# Nanobody mutations against a Lactobacillus DUF2922 protein

The surface covered by this nanobody combines a strand, one face of a helix and the neighbouring loops of its target, a DUF2922 domain-containing protein from Lactobacillus. Aliphatic and aromatic side chains make up much of it, with polar groups among them.

Target sequence: MNKVLKLIFNNSKGKTSVITLHNPKSVDADTAKAAMQKIIDANIFDNAEINPYATIVGAKYYETQSTPIFDAE

Starting nanobody: QVQLQESGGGLVQPGGSLRLSCTASESLDSLIFVGWYRQISGKERELVARIDISGDRTDYSDSVKGRFTITRDNTKNTVYLQMNSLKRGDTAVYYCNASALTDDGLRSIWGQGTQVTVSS

A model of the two together, with the target as the first chain:
């Protein structure tokens, strides 16, 4: 199983900006929102024309799996 | 518990170069930001450079732009700070910092620091 957590933001120009965490902890919605807000509040790189983490869009897990049927010799 | 270990500090002449290393005890892909702060004697810690692990975005303070470069090597779980054209005003303790998401929220993790001294 390969599971990632995606924290989804809009940047200051309204385009999507995503943080992807590999091997993520289980977090509830309130914990994820609070962490994402801290990331926005700590983003003080005033010398950048675009703030990459300006507003929260959402957070979700992505999980993929493959089940082999056979492998050729 | 993620731990950070810095190395590479030392004494260098003005105009010289040093490369700092920060090695994490876990994969960098489990971290959000890794960066370098410094504490000049008598001042508070200030951001020097930061890398956004997921997006490979780098940010630098104005005082080091063009002279310092932050990079990473995921296979070694290590973030580097290449410091060129060093000035006496760069003398400080340099700290590695990482941000990680835990089940209790966003956590900030600090290394123990490495001294950089720029003096003739």
């Amino acid at each position: 199983m390969n599971k990632v957590l995606k924290l989804i933001f809009n940047n200051s120009k309204g385009k999507t900006s995503v943080i992807t965490l590999h091997n993520p902890k289980s977090v509830d919605a309130d914990t994820a929102k609070a962490a994402m807000q801290k990331i926005i509040d700590a983003n003080i790189f005033d010398n950048a024309e675009i703030n990459p983490y300006a507003t929260i869009v959402g957070a979700k897990y992505y999980e993929t799996q493959s089940t082999p049927i056979f492998d050729a010799e | 518990q993620v731990q950070l270990q810095e190395s590479g500090g030392g004494l260098v002449q003005p105009g010289g170069s040093l490369r700092l290393s920060c090695t994490a005890s876990e994969s960098l892909d489990s971290l959000i930001f890794v960066g370098w702060y410094r504490q000049i004697s008598g001042k508070e810690r200030e951001l020097v450079a930061r890398i956004d692990i997921s997006g490979d975005r780098t940010d630098y303070s104005d005082s080091v732009k063009g002279r310092f470069t932050i990079t990473r090597d995921n296979t070694k779980n290590t973030v580097y700070l290449q410091m060129n054209s060093l000035k006496r005003g760069d003398t400080a303790v340099y700290y590695c910092n990482a941000s990680a998401l835990t089940d209790d929220g966003l956590r900030s993790i600090w290394g123990q620091g490495t001294q950089v001294t720029v003096s003739s």

All structures and binding outcomes here are computed predictions, not measurements. Numbering runs sequentially along each chain, without an antibody numbering scheme. Mutations are always in the binder, and each mutant is compared with the parent sequence, meaning the best design so far.

## D52N + L106F

Problem: Asp52 in CDR2 hydrogen-bonds to target Tyr53, and Leu106 in CDR3 rests against target Ala35 and Lys38. What happens when they become asparagine and phenylalanine?

Solution: The modelled interaction gets much weaker, and the parent stays. No reliable pose emerges, so new contacts cannot be read. The lost charge or a ring crowding the helix could be responsible.

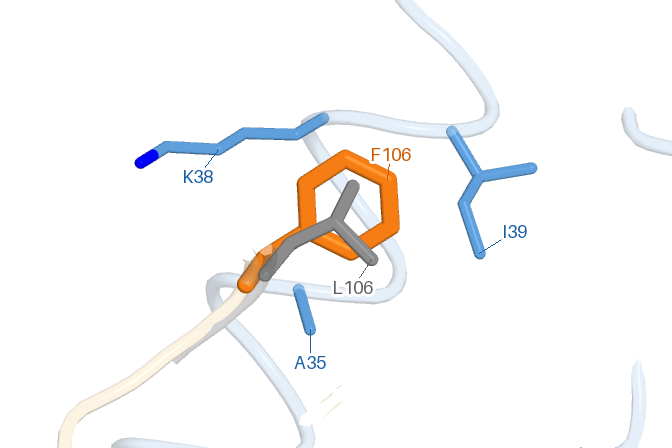
L106F beside target Ala35, Lys38 and Ile39, with the old side chain gray, the new one orange and target residues blue. These views use one predicted model apiece and draw its polar contacts as dashes; only those that persist from model to model count as bonds in the text.

## D103E + S108D

Problem: In CDR3, Asp103 grazes target Lys25, Ser26, Val27 and Thr31, while Ser108 has no steady partner. What follows from lengthening one acid and adding another?

Solution: The modelled interaction gets stronger, and both mutations enter the parent sequence. Glu103 grazes the same residues and Asp108 finds no lasting contact, leaving the gain unexplained.

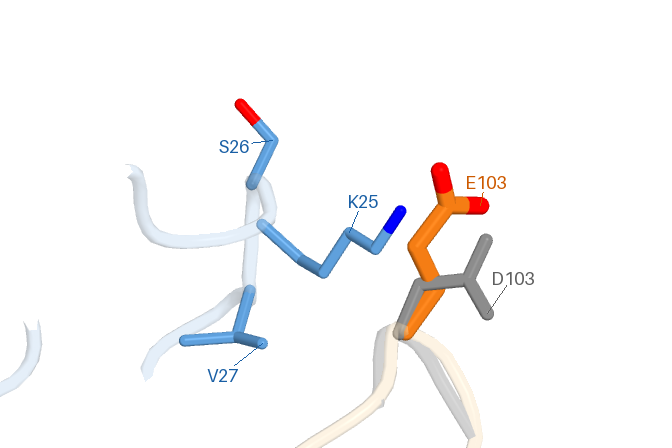
D103E near target Lys25, Ser26 and Val27.

## R50W + D59F

Problem: Arg50 and Asp59 in CDR2 lie against target Ile44 and Phe45, respectively. How do aromatic replacements fare beside these hydrophobic partners?

Solution: They weaken the modelled interaction and are dropped. Trp50 keeps the Ile44 contact and Phe59 touches target Phe45 and Pro52, but binder Ser54 loses its packing on target Ile19. The two rings may shift CDR2.

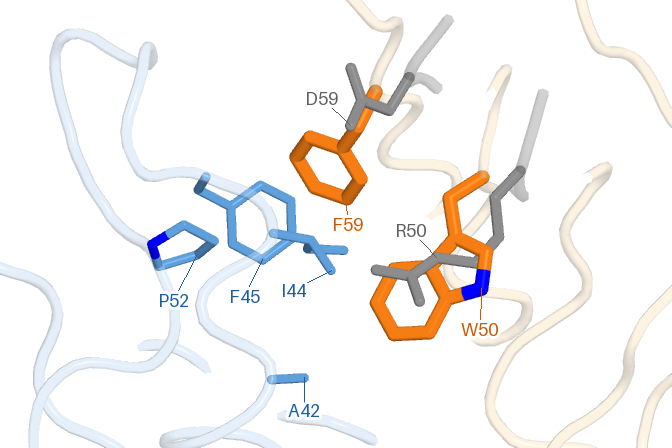
R50W and D59F with target Ala42, Ile44, Phe45 and Pro52.

## R50Q + S54R

Problem: Arg50 touches target Ile44. Ser54, also in CDR2, packs on target Ile19 and hydrogen-bonds to the backbone of Val18 and Thr20. What do glutamine at 50 and arginine at 54 do?

Solution: The modelled interaction gets weaker, so neither is kept. Gln50 still meets Ile44, but Arg54 only brushes Val18. Losing serine's hold on the strand is a plausible cost, though position 50 may contribute.

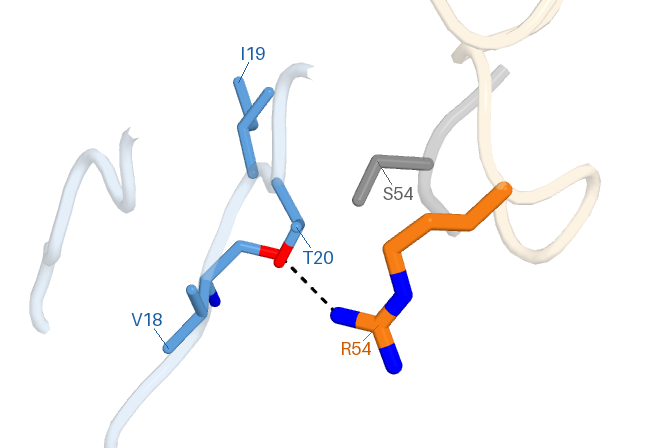
S54R beside target Val18, Ile19 and Thr20.

## D52N + D104G

Problem: Asp52 packs on target Phe45 and Tyr53 and hydrogen-bonds to the latter. Asp104 in CDR3 hardly reaches target Thr31. What is the effect of removing both charges?

Solution: The result is a weaker modelled interaction, and the parent stands. Asn52 keeps the hydrogen bond but loses the packing, while Gly104 remains marginal. Both D52N mutants do worse, suggesting a preference for aspartate without isolating it.

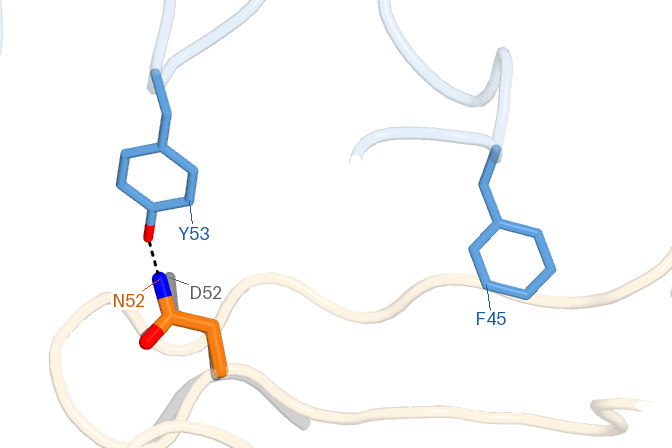
D52N with target Phe45 and Tyr53.

## S30N + L101I

Problem: Ser30 in CDR1 skims target Leu21 and His22, and Leu101 in CDR3 packs on target Leu21 and Val27. How does the complex respond to asparagine and isoleucine?

Solution: The modelled interaction gets far weaker, and the mutant is discarded. Asn30 bonds to the His22 backbone, and Ile101 trades Val27 for target Ala35. Meanwhile binder Asp29 loses its backbone bond to His22, and binder Ser54 loses target Ile19 and Thr20. The new contacts appear to come at the expense of the fit along the strand.

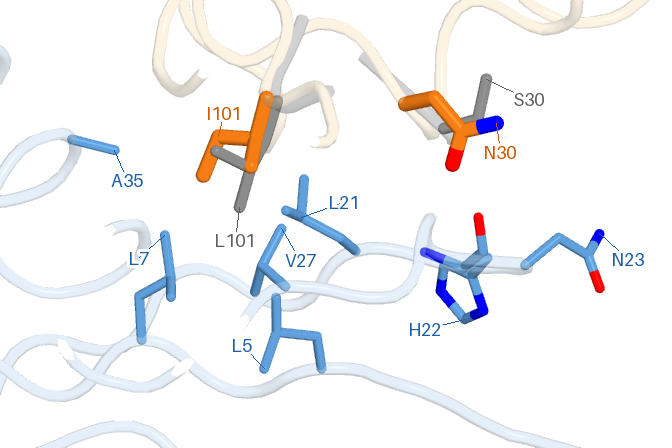
S30N and L101I among target residues including Leu21, His22, Val27 and Ala35.

## L31S + L106A

Problem: Leu31 in CDR1 has only a glancing contact with target Leu21, whereas Leu106 packs on target Ala35 and Lys38. What happens when both shrink?

Solution: A much weaker modelled interaction results, with no dependable pose, and the parent is retained. Alanine may be too short to cover the helix, or serine may unsettle CDR1.

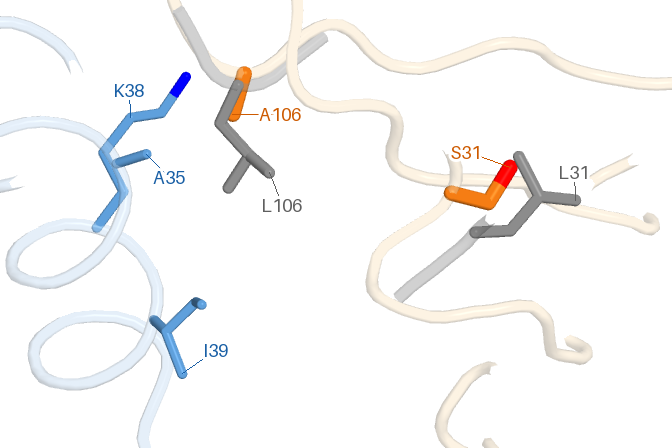
L31S + L106A, with target Ala35, Lys38 and Ile39.

## L31F + I51R

Problem: Leu31 brushes target Leu21, and Ile51 in CDR2 brushes target Phe45. What do the larger phenylalanine and arginine bring?

Solution: The modelled interaction gets weaker, and both are rejected. Neither new side chain makes more contact. Binder Arg50 gains a bond to the target Ile44 backbone and binder Ser54 packs on target Thr20, but binder Asp59 now lies near target Asp46. Repulsion between these acids may offset the gains.

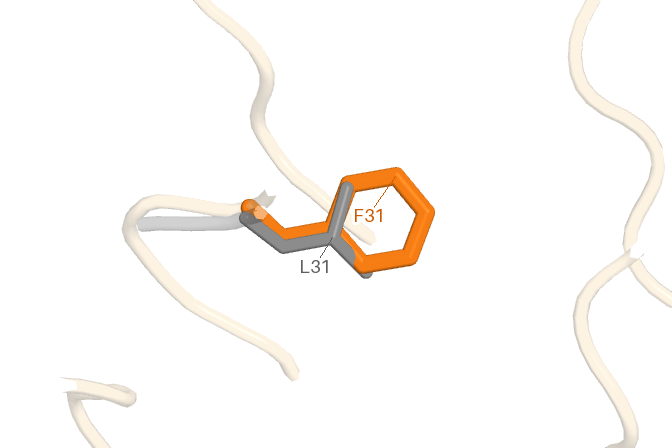
L31F, with no target residue close enough to be drawn.

## S30L + I32V

Problem: Ser30 skims target Leu21 and His22, while Ile32 in CDR1 packs on target Ile19, Leu21 and Ile39. What comes of enlarging the first and shortening the second?

Solution: This pair weakens the modelled interaction and is not kept. Leu30 just reaches target Asn23, and Val32 loses Ile39. Being one carbon shorter, valine probably cannot bridge strand and helix.

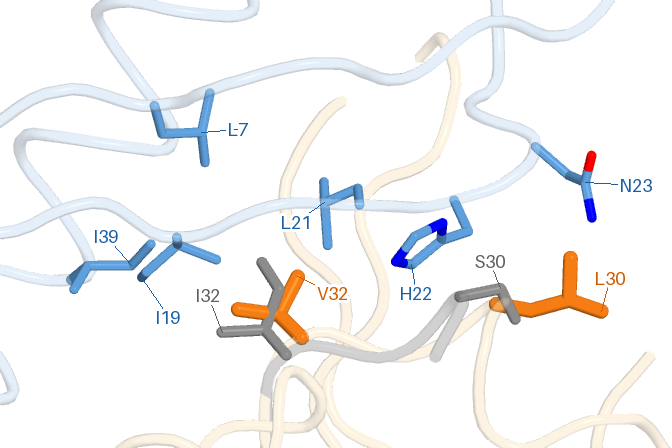
S30L and I32V with target residues including Ile19, Leu21, Asn23 and Ile39.

## G55I + R57V

Problem: In CDR2, Gly55 has no steady contact, while Arg57 packs on target Phe45 and Pro52 and hydrogen-bonds to Tyr53. How do two branched hydrophobic residues perform?

Solution: The modelled interaction gets stronger, making this the new parent. Ile55 takes over the Pro52 contact and Val57 keeps only Phe45. Covering the proline from a previously empty position may help, though the two effects are not separated.

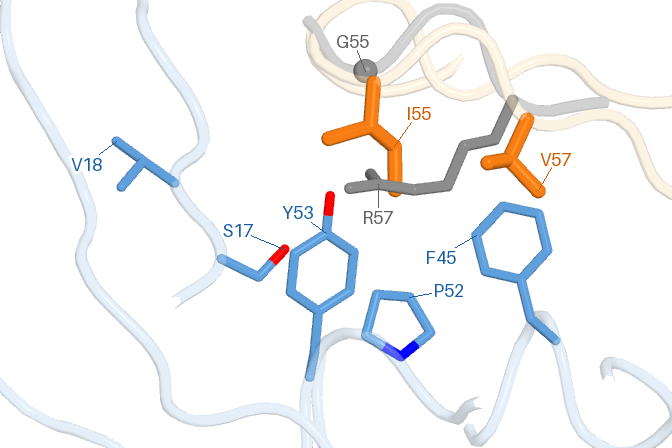
G55I and R57V near target Phe45, Pro52 and Tyr53.

## I55N + T58K

Problem: Ile55 packs on target Pro52, and Thr58 in CDR2 grazes target Phe45. What changes with asparagine and lysine?

Solution: The modelled interaction is about the same, and the parent stays. Asn55 hydrogen-bonds to target Tyr53, Lys58 has no steady partner, and binder Asp52 stops packing on Tyr53. A polar contact may substitute for the hydrophobic one at 55.

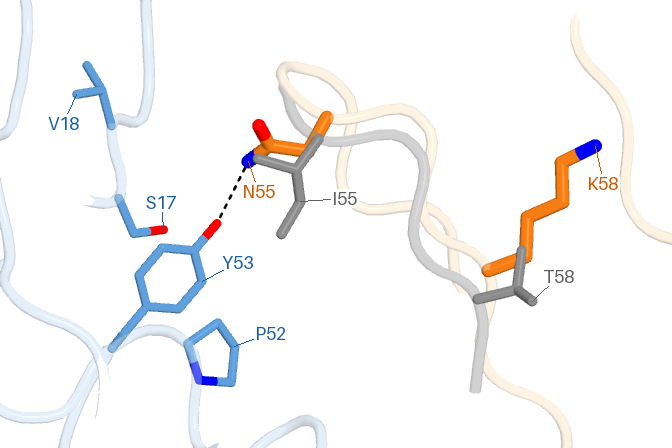
I55N and T58K, with target Ser17, Val18, Pro52 and Tyr53.

## F33G + S54Y

Problem: Phe33 in CDR1 packs on target Ile39, Ile44, Phe45 and Tyr53. Ser54 touches target Ile19 and bonds to the Thr20 backbone. What if one ring is removed and another introduced?

Solution: The modelled interaction changes little, and the mutant is not adopted. Gly33 makes no steady contact, while Tyr54 packs on Ile19 and Thr20 without serine's bond. Binder Asp29 gains a hydrogen bond to target His22, but binder Ile32 loses Ile19 and binder Asp52 loses Phase45 packing. The gains may balance the losses, so Phe33 is not necessarily dispensable alone.

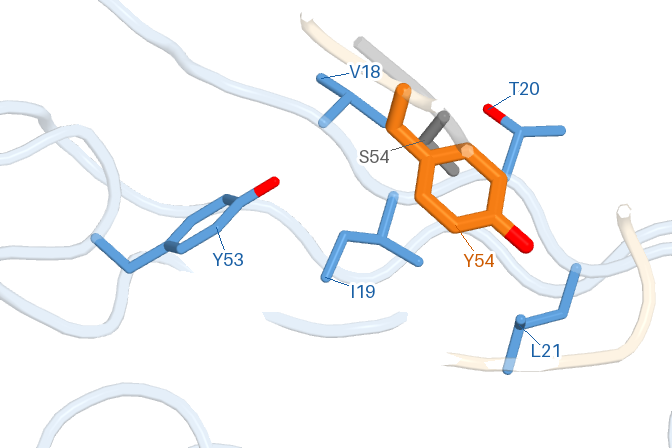
S54Y beside target residues including Ile19, Thr20 and Tyr53.

## L31I + F33Y

Problem: Leu31 grazes target Leu21, and Phe33 sits among target Ile39, Ile44, Phe45 and Tyr53. What do an isomer and an added hydroxyl do?

Solution: The modelled interaction gets much weaker, and the parent is kept. Ile31 has no steady contact and Tyr33 only skims its neighbours. Binder Ile32, Ser54 and Leu101 lose contacts with target Leu21, Thr20 and Val27, respectively. The hydroxyl may not fit this largely nonpolar space, or branching at 31 may distort CDR1.

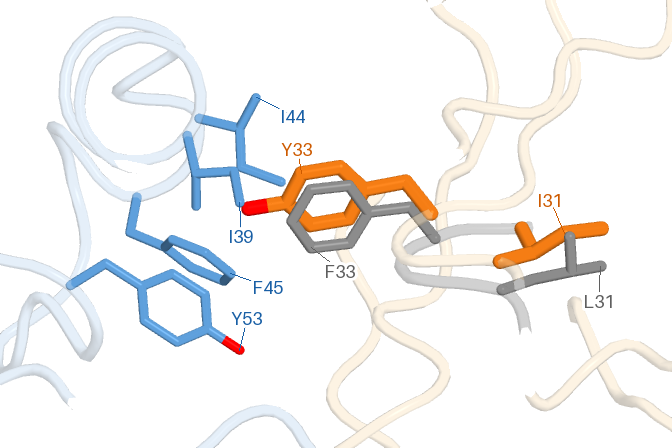
L31I and F33Y, with target Ile39, Ile44, Phe45 and Tyr53.

## V57L + E103D

Problem: Val57 packs on target Phe45, and Glu103 grazes target Lys25, Ser26, Val27 and Thr31. What follows when one gains a carbon and the other loses one?

Solution: The modelled interaction holds roughly steady, and the parent is unchanged. Leu57 adds target Pro52, while Asp103 keeps the same light contacts. The length of this acid seems to matter little.

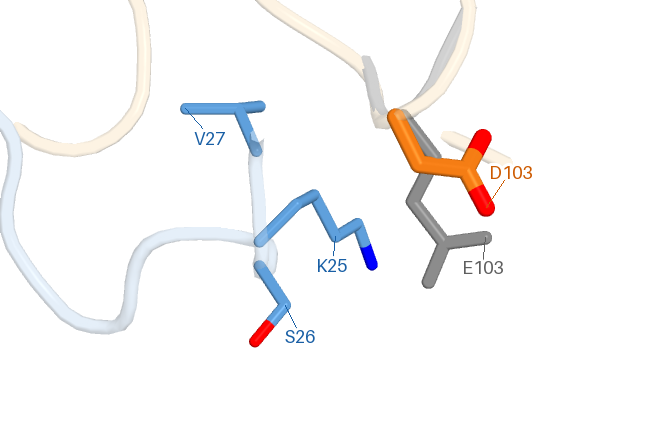
E103D near target Lys25, Ser26 and Val27.

## D52W + D59Q

Problem: Asp52 and Asp59 both pack on target Phe45, and Asp52 also packs on and hydrogen-bonds to target Tyr53. How do tryptophan and glutamine compare?

Solution: The modelled interaction gets weaker, so both are dropped. Trp52 packs on target Ile39, Phe45 and Tyr53 without the hydrogen bond. Gln59 keeps Phe45 and adds packing and a backbone bond with target Ile44, and binder Ile55 reaches Tyr53. However, binder Phe33 loses Ile39, Ile44 and Phe45, suggesting that tryptophan displaces existing packing.

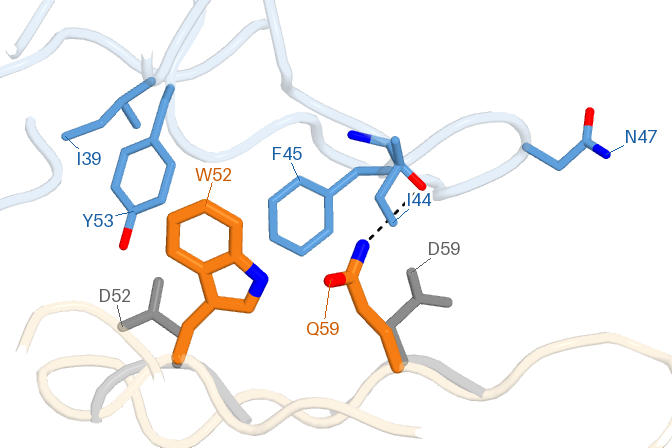
D52W and D59Q among target residues including Ile39, Ile44, Phe45 and Tyr53.

## L31F + T58F

Problem: Leu31 and Thr58 make only faint contact with target Leu21 and Phe45, respectively. What does phenylalanine at both positions do?

Solution: It gives a weaker modelled interaction, and the parent stands. Phe31 remains marginal and Phe58 has no steady partner. The contacts do not explain the loss, but every mutant at 31 does worse, hinting that leucine supports the loop's shape.

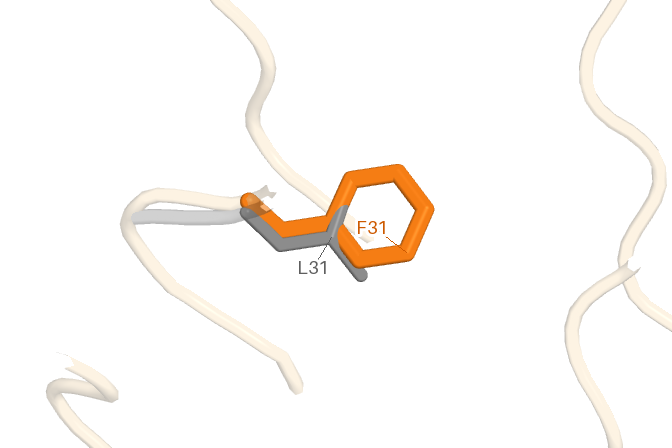
L31F, with no target residue near enough to appear.

## I55Y + T58M

Problem: Ile55 rests on target Pro52, and Thr58 grazes target Phe45. What is the effect of tyrosine and methionine?

Solution: The modelled interaction gets weaker, and neither is carried forward. Tyr55 leaves Pro52 for target Ser17, Val18 and Tyr53, bonding to the Val18 backbone. Met58 has no steady contact, and binder Asp52 stops packing on Tyr53. The I55N mutant loses that packing too at no evident cost, so tyrosine's bulk or the methionine is the likelier cause.

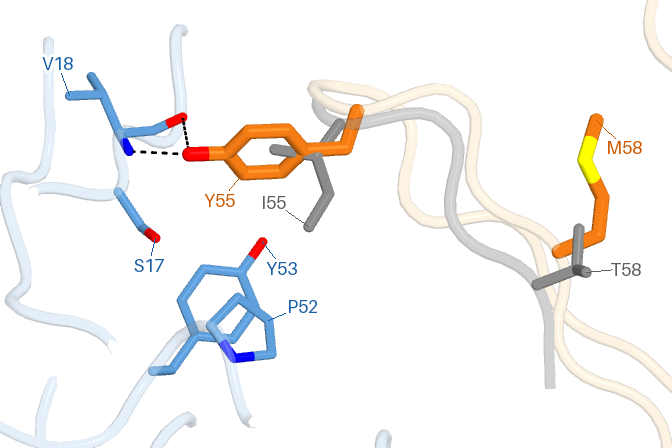
I55Y and T58M, with target Ser17, Val18, Pro52 and Tyr53.

## D29L + V57R

Problem: Asp29 in CDR1 packs on target His22 and shares a backbone-to-backbone hydrogen bond with it. Val57 packs on target Phe45. What happens with leucine at 29 and arginine back at 57?

Solution: The modelled interaction gets stronger, and both join the parent sequence. Leu29 keeps the packing and the backbone bond, which needs no particular side chain. Arg57 keeps Phe45 and bonds to the target Ile50 backbone. That bond or a more hydrophobic cover for histidine could explain the gain.

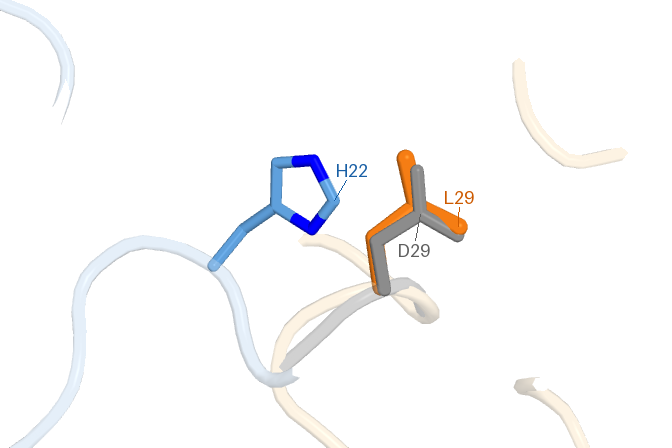
D29L beside target His22.

## T102G + R107H

Problem: In CDR3, Thr102 skims target Lys25, Val27 and Thr31, and Arg107 has no steady contact. What do glycine and histidine change?

Solution: The modelled interaction is essentially unchanged, and the parent stays. Gly102 skims the same residues and His107 finds no partner, consistent with both positions being peripheral.

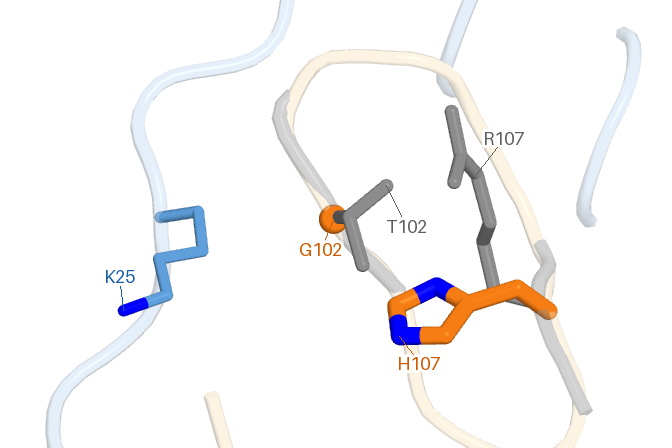
T102G and R107H, with target Lys25.

## The resulting design

The best design is the D29L + V57R mutant. Since position 57 is arginine again, it differs from the start by D29L + G55I + D103E + S108D. Its modelled interaction is much stronger than the starting one, and its interface is predicted with confidence.

Final nanobody: QVQLQESGGGLVQPGGSLRLSCTASESLLSLIFVGWYRQISGKERELVARIDISIDRTDYSDSVKGRFTITRDNTKNTVYLQMNSLKRGDTAVYYCNASALTEDGLRDIWGQGTQVTVSS

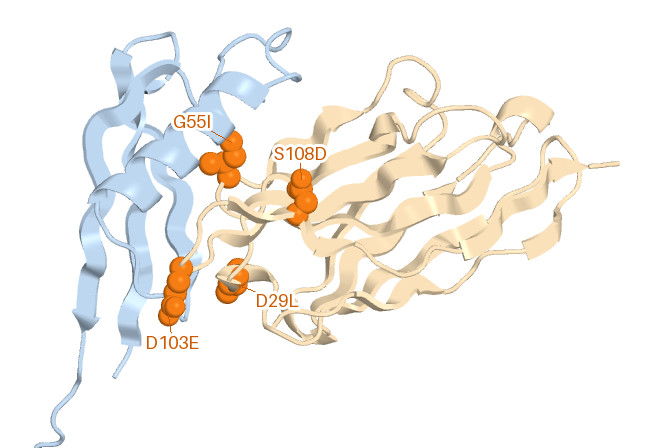
The whole final complex, with the target pale blue, the binder pale orange and side chains that differ from the start as orange spheres.

## What this target wants from a binder

The predictions favor closely fitted aliphatic side chains over the target's strand and helix: binder Ile32 on Ile19, Leu21 and Ile39, binder Leu101 on Leu7, Leu21 and Val27, and binder Leu106 on Ala35 and Lys38. Binder Phe33 supplies a nonpolar ring against target Ile39 and Tyr53, while framework Leu47 joins Arg57 and Asp59 around target Phe45.

The favored polar anchors are the backbone of binder Leu29 with target His22, binder Ser54 with the target Thr20 backbone, binder Asp52 with target Tyr53, and binder Arg57 with the target Ile50 backbone. Position 55 suits a medium-sized residue, such as isoleucine on target Pro52. Glu103 and Asp108 are favored as a pair for unclear reasons, and positions 102 and 107 appear tolerant.

Because mutations come in pairs, individual preferences remain inferences. The predictions argue against replacing Leu31, Arg50 or Asp52, resizing Ile32 or Leu106, rebranching Leu101, putting tyrosine at 33, or adding bulky rings to CDR2 where they disturb existing packing.